# Side-chain swaps in a minibinder against ribosomal protein uS9

Target, small ribosomal subunit protein uS9: MKKNNYDYNATGRRKSSSSRVFIKKGNGNISINKKNIDIFFSRKIYCSMITKPLELIKMNNKLDLYITVKGGGTSGQAGAIRHGITRVLIKYDNLFRKDLKKAGFITRDDRKVERKKVGLKKARRSPQFSKR

Starting minibinder, 94 residues: MTLMEKYRIIADRVKKDAIKIMGGRIDEYNEDLEILQDMLETVFLYAQSSLSYAEELLNEVKDELREKLPPKEAKKMVKLMHKFWKDVKELLAQ

Here is the predicted structure of the unmutated complex.
């Protein structure tokens, strides 16, 4: 596998599903477990759910995606893939974060509260950042 | 109020009604409820560009509900999707 030909990668999770998403500059090809996205997902709603983050930031025809996904069922896999795509797009260009957050693609898990260390005077010892 | 904030009011009402339809089975469908919310948000985001495409997506959501849920609950959920669609169209017509 030529994974080192890709510029960025990230993982995604939903329920018991996990994904790995690799991206490079290209013309919009999306492969999932070595199948075209339209073959991997028979329902258009799952394809649209997955591609919407790319369309939102106008990158859907400018990037090729190589994706592996495992575990769970179809809906969980679609969610895991979208989560991985969102994360890799932020790595690609951090300026995308604002638009992706407005559309709701950045999940609560991606906003982990900073953990306190023993001895840090600025940090509180109680979990005051855990509210959602 | 932004358009997304107005949508979230619609989405919250749908969530409450979906929970009522599921009754005591919410633990079985909790993760599926989250996926449903993501699918409906996707429908809404596409509806801003093309009502006809968004309606095609919503029809696939209805089909998914018919496959996953017992017939009685599926029928109620499909009716809820019709109400959701009406509310989204009214929102976008403003």
């Amino acid at each position: 596998m030529k994974k080192n030909n890709y510029d960025y990668n990230a993982t995604g999770r939903r329920k018991s599903s996990s994904s790995r998403v690799f991206i490079k500059k290209g013309n919009g090809n999306i492969s999932i477990n070595k199948k075209n996205i339209d073959i991997f997902f028979s329902r258009k709603i799952y394809c649209s759910m997955i591609t919407k983050p790319l369309e939102l930031i106008k990158m859907n025809n400018k990037l090729d995606l190589y994706i592996t996904v495992k575990g769970g069922g179809t809906s969980g896999q679609a969610g895991a893939i979208r989560h991985g795509i969102t994360r890799v797009l932020i790595k690609y260009d951090n300026l995308f974060r604002k638009d992706l957050k407005k559309a709701g693609f950045i999940t609560r898990d991606d906003r982990k509260v900073e953990r306190k260390k023993v001895g840090l005077k600025k940090a509180r010892r109680s979990p005051q950042f855990s509210k959602r | 109020m932004t358009l997304m904030e107005k949508y979230r009011i619609i989405a919250d009402r749908v969530k409450k009604d979906a929970i009522k339809i599921m009754g005591g089975r919410i633990d079985e469908y909790n993760e599926d409820l989250e996926i449903l919310q993501d699918m409906l948000e996707t429908v809404f985001l596409y509806a801003q560009s093309s009502l006809s495409y968004a309606e095609e997506l919503l029809n696939e959501v209805k089909d998914e509900l018919r496959e996953k849920l017992p017939p009685k609950e599926a029928k109620k959920m499909v009716k809820l999707m019709h109400k959701f669609w009406k509310d989204v169209k009214e929102l976008l017509a403003q």

The site combines the target's basic Arg14, Lys15, Arg43, Lys44 and Arg82 with a helical patch formed by its Ile45, Tyr46, Ser48 and Met49. The starting binder meets this surface with helices 2 and 3. Every structure and binding effect here is a computed prediction, not a measurement. Each mutant is made from, and compared with, the best design so far, called the baseline.

## Helices 2 and 3

The first mutant pairs E60Y with E67D and is far inferior by the score. In baseline helix 3, Glu60 hydrogen-bonds to the backbone of target Lys44 and Ile45, while Glu67 forms a salt bridge with target Arg43. The mutant cannot be placed reliably, so its contacts are unknown. Tyrosine may be a poor substitute for a carboxylate against the backbone, but the swaps are not tested separately.

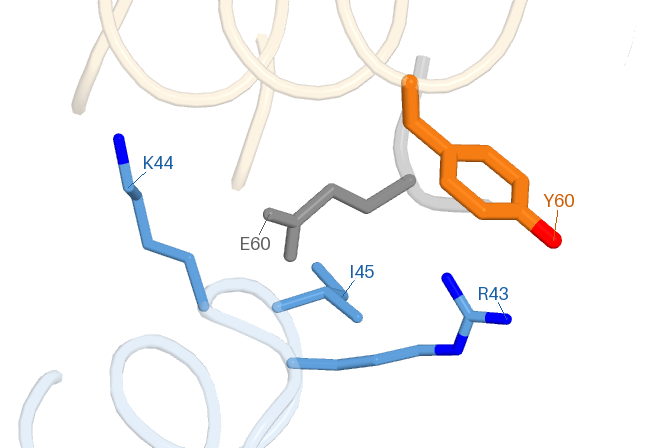
E60Y laid onto the baseline pose, with the old side chain gray, the new one orange, and target Arg43, Lys44 and Ile45 blue. The close-ups each come from a single predicted structure, whose polar contacts are dashed; some don't hold up in repeat predictions, and the text doesn't count them.

With D38E and E64I, the modelled interaction gets stronger. On binder helix 2, the longer Glu38 keeps the salt bridges to target Arg14 and Arg82 but leaves Met49. On helix 3, Ile64 replaces polar bonds to target Arg43 and Tyr46 with packing against both. Extra reach or nonpolar surface could explain the gain, and both swaps enter the baseline.

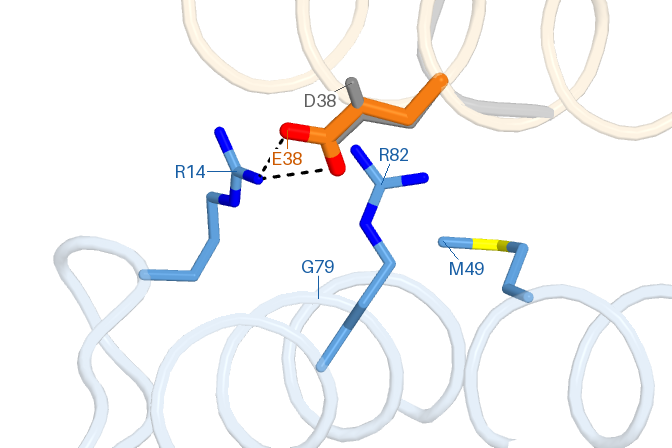
D38E among target Arg14, Met49 and Arg82, with the old binder laid onto the new pose.

The mutant carrying E34I and L57M is superior by the score. Local contacts explain little: position 34 on binder helix 2 still only grazes the target, and Met57 on helix 3 meets target Lys44, Ile45 and Ser48 as leucine does. The pose shifts, however, bringing binder Met22 against target Phe129 and letting binder Asn30 and Asp32 hydrogen-bond to the backbone of target Pro127 and Phe129. This wider footprint may be the benefit. Both swaps are carried forward.

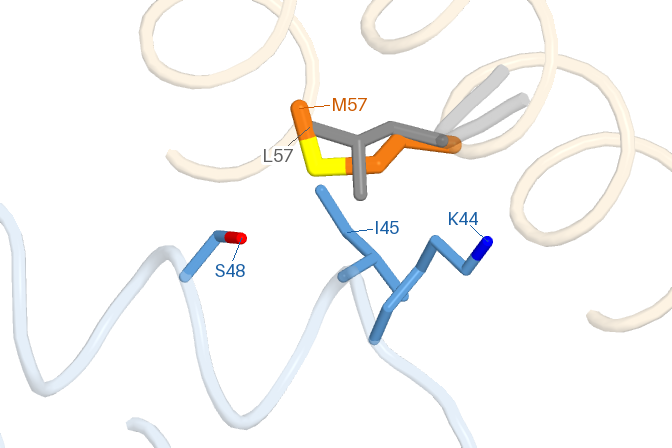
L57M beside target Lys44, Ile45 and Ser48.

## The loop and the start of helix 2

I26V with E67H leaves the score about level. In the binder's loop, Ile26 rests on target Phe129, whereas the shorter valine only brushes target Pro127. Binder His67 gives up the salt bridge to target Arg43. These contacts may be dispensable, or offset by new ones such as binder Glu31 against target Arg14. The baseline stays.

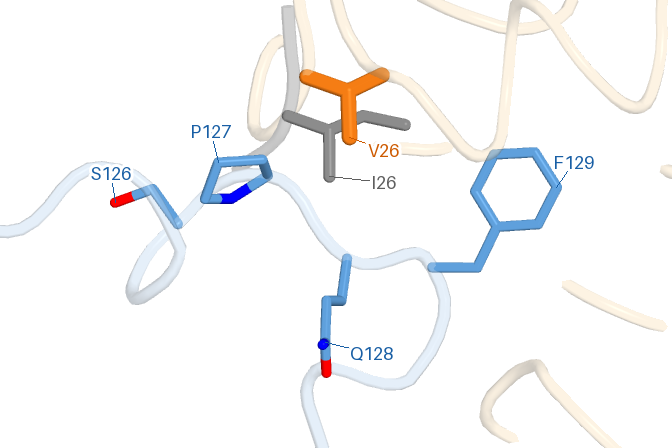
I26V near target Ser126, Pro127, Gln128 and Phe129.

Combining I35S and E67D makes the modelled interaction weaker. Binder Ile35 lies against target Arg14 and Ser75, which serine hardly reaches, and the pose moves, losing contacts with target Pro127 and Phe129. Since binder Asp67 still pairs with target Arg43, the lost bulk on helix 2 is the likelier cause.

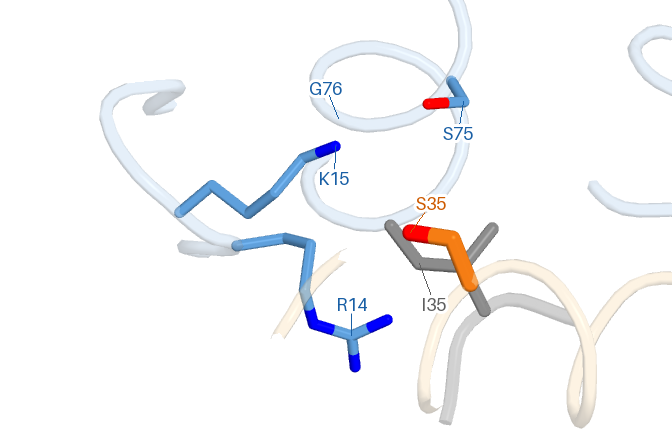
I35S beside target Arg14, Lys15 and Ser75.

Y29M alone makes no appreciable difference to the score. The binder's loop residue Tyr29 lies along target Arg111, Lys112 and Lys116, while methionine finds no lasting partner. That packing apparently contributes little, and the swap is not kept.

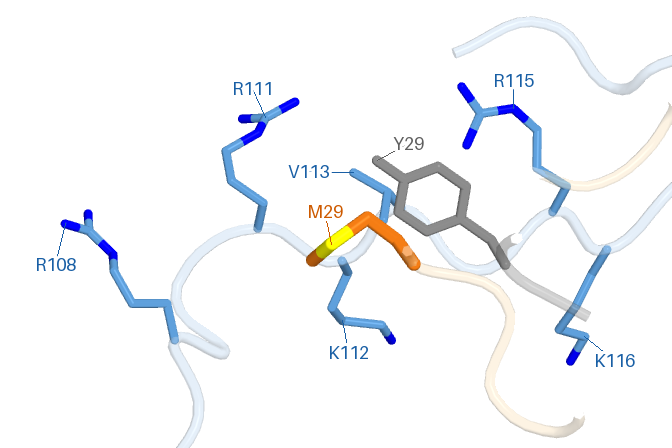
Y29M near target Arg111, Lys112 and Lys116.

## Across the two contact helices

After Y53E, the modelled interaction is about as strong as before. On binder helix 3, a hydrogen bond to target Ser48 gives way to a salt bridge with target Lys44. Binder Glu56 loses its own bridge to that lysine, so the new charge may merely replace an existing partner. The baseline retains tyrosine.

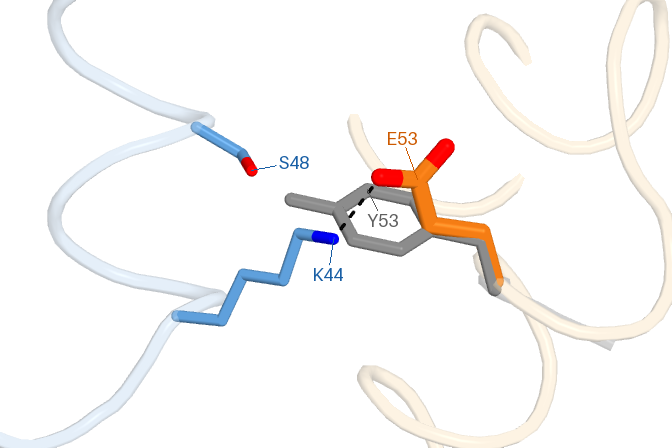
Y53E with target Lys44 and Ser48.

E38D plus M39K is far inferior by the score. In baseline helix 2, Glu38 pairs with target Arg14, and Met39 covers target Ile45 and Met49. No trustworthy pose emerges for the mutant. Aspartate at 38 is compatible with the starting pose, so suspicion falls on putting a charged lysine against a hydrophobic patch.

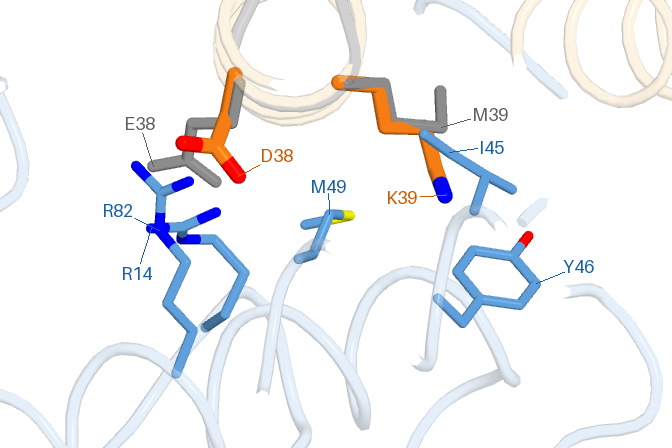
E38D and M39K laid onto the baseline pose, with target Arg14, Ile45, Met49 and Arg82.

With E31K and M39I, the modelled interaction gets much weaker. Binder Ile39 retains methionine's packing partners. Lys31, early in binder helix 2, still touches target Lys15 but loses the hydrogen bond to its backbone, and contacts with target Pro127 and Phe129 also go. A positive charge probably suits this basic region poorly, though the branched isoleucine may share the blame.

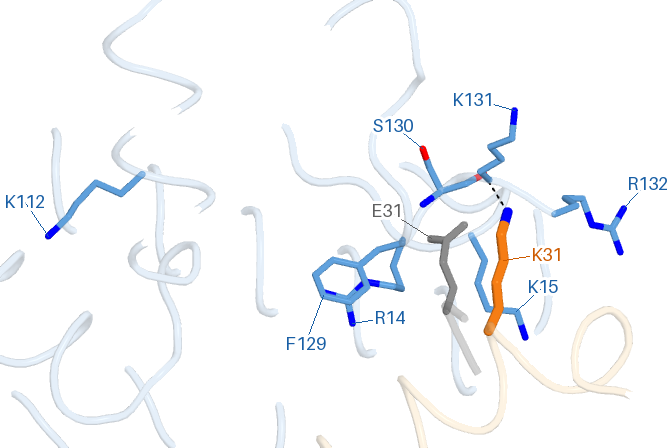
E31K near target Arg14, Lys15 and Phe129.

The M39W and E60Y mutant is far inferior by the score. It replaces the binder methionine that covers target Ile45 and Met49, and the glutamate that bonds to the backbone of target Lys44 and Ile45. Its placement is too uncertain to assign new contacts. Either large ring might crowd the interface; both mutants containing E60Y behave this way, but neither isolates it.

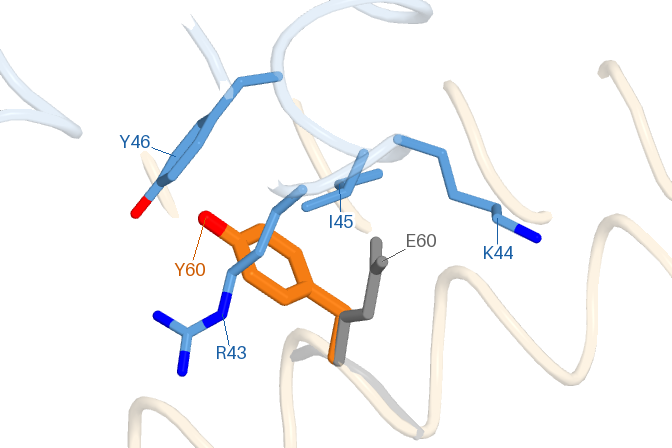
E60Y overlaid on the baseline pose beside target Arg43, Lys44, Ile45 and Tyr46.

D63T is on a par with the baseline by the score. Either side chain on binder helix 3 only skims target Arg43, so removing the charge probably costs little. The swap is left out.

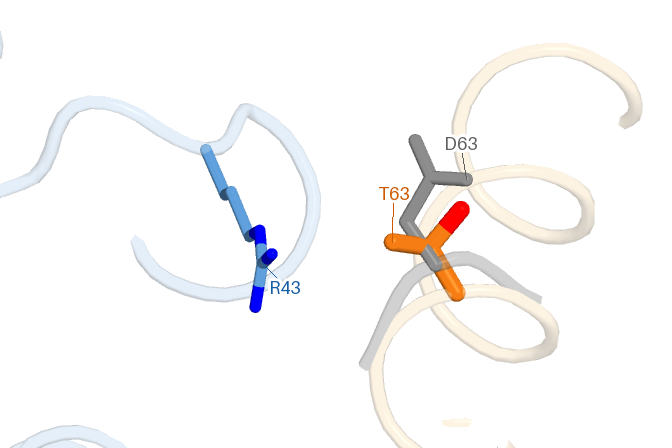
D63T next to target Arg43.

E31L together with I34V weakens the modelled interaction. Binder Leu31 loses glutamate's hold on target Lys15 and makes no stable contact. Binder Val34 and Asp32 engage target Arg14, but the shifted pose sheds contacts with target Pro127 and Phe129. As with E31K, this suggests that an acid at 31 helps seat the binder, although a second swap again clouds the reading.

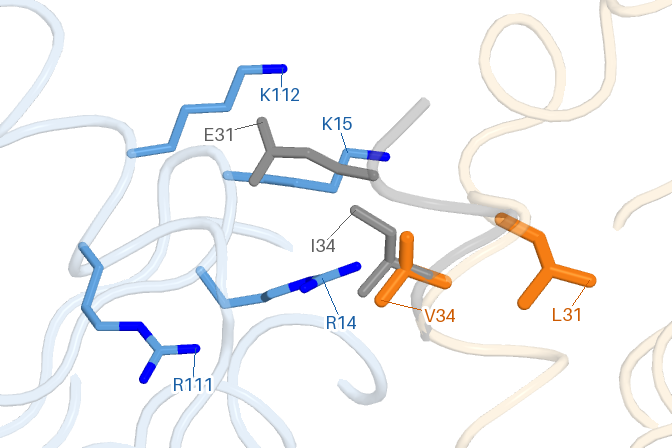
I34V and E31L with target Arg14, Lys15, Arg111 and Lys112.

## The middle and end of helix 2

The single swap E41H is superior by the score. Binder Glu41 hardly engages the target, whereas histidine hydrogen-bonds to target Arg82 and the Ala103 backbone and rests against Gly104 and Phe105. A ring with polar nitrogens seems to suit this spot by offering both packing and hydrogen bonds. Binder Met4 also reaches target Ala103, and binder Glu31 and Ile34 settle against target Arg14. His41 joins the baseline.

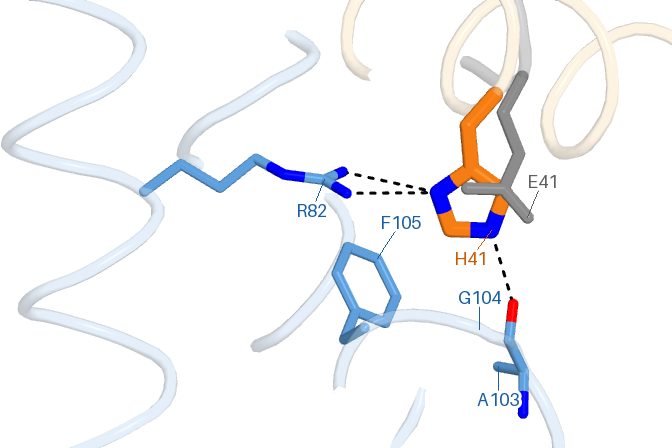
E41H with target Arg82, Ala103, Gly104 and Phe105.

E31D with Y46E leaves the modelled interaction essentially unchanged. Binder Asp31 preserves the bond to the target Lys15 backbone, consistent with either acid serving there. Binder Glu46 trades tyrosine's hydrogen bonds to target Thr51 and Glu55 for a salt bridge with Lys52, perhaps an even exchange. Neither swap is kept.

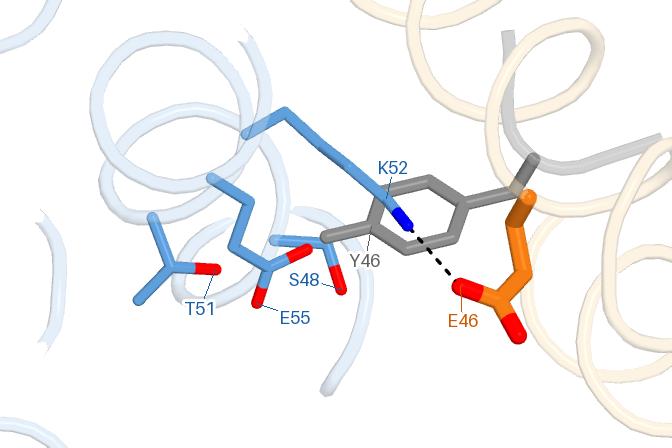
Y46E facing target Ser48, Thr51, Lys52 and Glu55.

E38R is inferior by the score. Binder Glu38 pairs with target Arg14, while arginine brings a positive charge close to both target Arg14 and Arg82. It does form a salt bridge with target Asp110, but this apparently fails to offset the repulsion and the lost pairing.

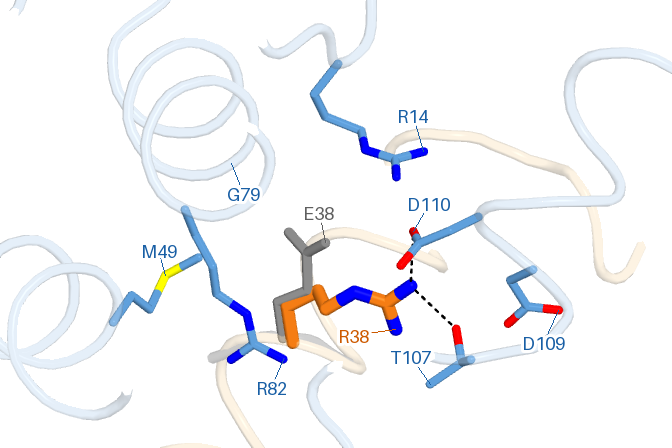
E38R among target Arg14, Arg82 and Asp110.

## Along helix 3

Y53F and I64E together score about the same as the baseline. Binder Phe53 lacks the hydroxyl that bonds to target Ser48 and leans on target Lys44 instead. Binder Glu64 restores the starting polar bonds to target Arg43 and Tyr46. Position 64 thus seems to accept either chemistry, hinting, without proof, that D38E matters more in the earlier pair. The baseline is unchanged.

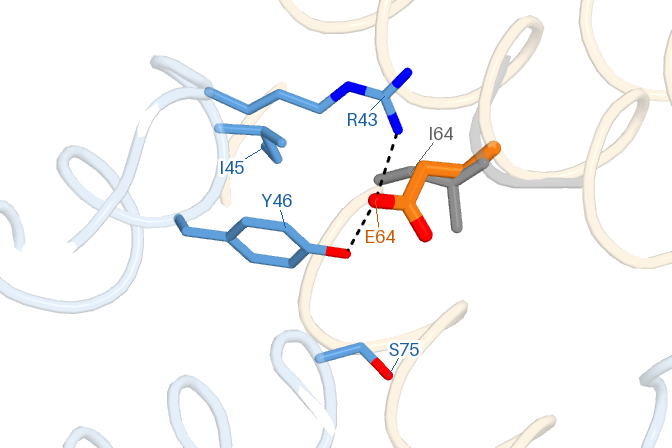
I64E beside target Arg43, Ile45 and Tyr46.

Under M57H and E67R, the modelled interaction becomes much weaker. Binder His57 still meets target Lys44 and Ile45 and now hydrogen-bonds to Ser48, while binder Arg67 replaces the salt bridge to target Arg43 with a like-charge encounter. Losing that bridge is tolerated in the E67H mutant, so repulsion, a polar ring at 57, or both are more plausible causes.

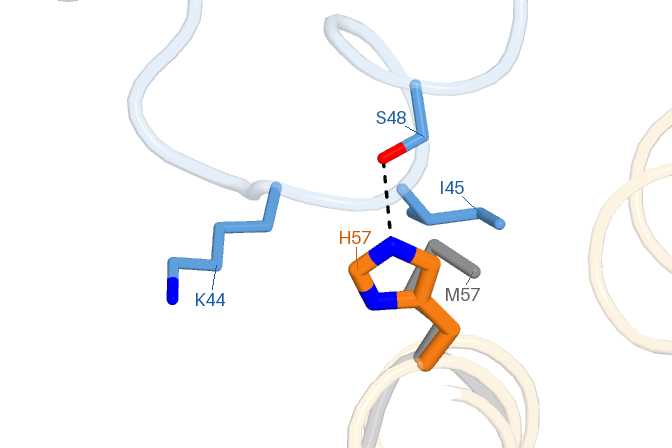
M57H against target Lys44, Ile45 and Ser48.

## The contact face of helix 2

The H41Q and Y46Q mutant roughly ties with the baseline by the score. Binder Gln41 reproduces histidine's hydrogen bonds to target Arg82 and Ala103, suggesting that these matter more than the ring. Binder Gln46 gives up tyrosine's broader contacts but hydrogen-bonds to target Lys52. Neither swap is carried forward.

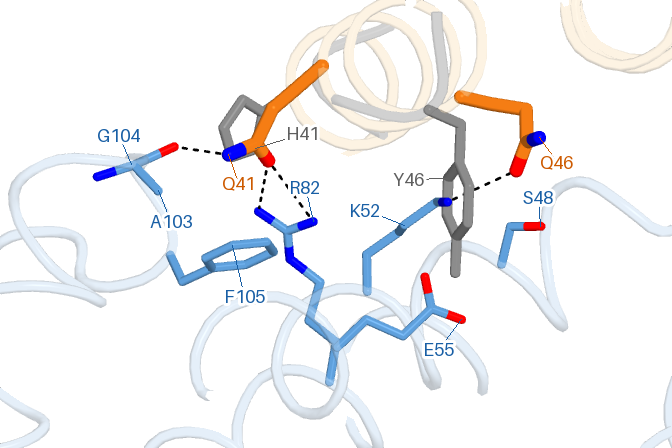
H41Q and Y46Q with target Lys52, Glu55, Arg82, Ala103 and Phe105.

With D32I and M39F, the modelled interaction gets weaker. Binder Asp32 pairs with target Lys15 and bonds to the Phe129 backbone, and isoleucine can do neither. Binder Phe39 still covers target Ile45 and Met49 and adds target Tyr46, but the pose shifts and binder Met22 and Ile26 leave target Phe129. The missing acid or the added bulk could be responsible.

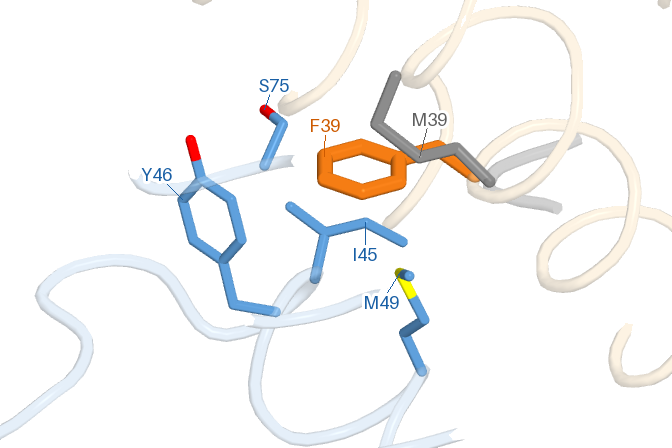
M39F against target Ile45, Tyr46 and Met49.

## The whole interface

The best design carries E34I, D38E, E41H, L57M and E64I. It is far superior to the start by the score, and its interface is predicted with confidence.

Final sequence: MTLMEKYRIIADRVKKDAIKIMGGRIDEYNEDLIILQEMLHTVFLYAQSSLSYAEEMLNEVKDILREKLPPKEAKKMVKLMHKFWKDVKELLAQ

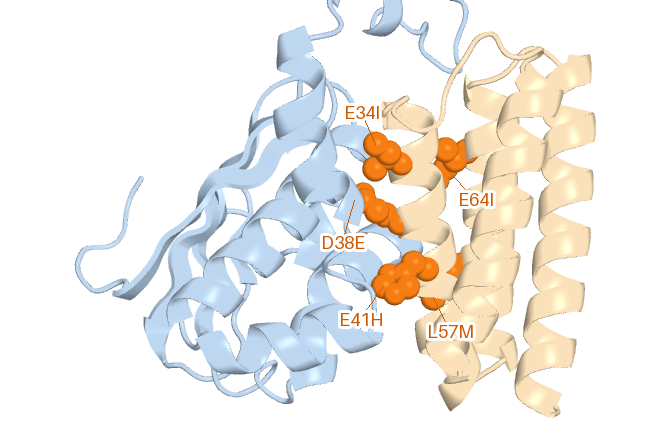
The final complex, with the target pale blue, the binder pale orange, and side chains that differ from the start as orange spheres.

The predictions favor acids at binder positions 31, 32 and 38, facing target Arg14, Lys15 and Arg82, and glutamate at 60 against the backbone of target Lys44 and Ile45. They favor nonpolar packing alongside these: binder Ile35 near target Ser75, and flexible methionines at 39 and 57 around target Ile45. At binder position 41, they favor a side chain that can both donate and accept hydrogen bonds, histidine or probably glutamine. Contact with the target's Pro127 to Phe129 loop also tends to accompany better designs.

Binder positions 26, 29, 46, 53, 63 and 64 appear tolerant of the swaps tried. The predictions disfavor positive charge at 38. Less certainly, because the evidence comes from paired swaps, they also argue against positive charge at 31, 39 or 67, aromatic rings at 39, 57 or 60, nonpolar replacements at 31 or 32, and a small polar side chain at 35.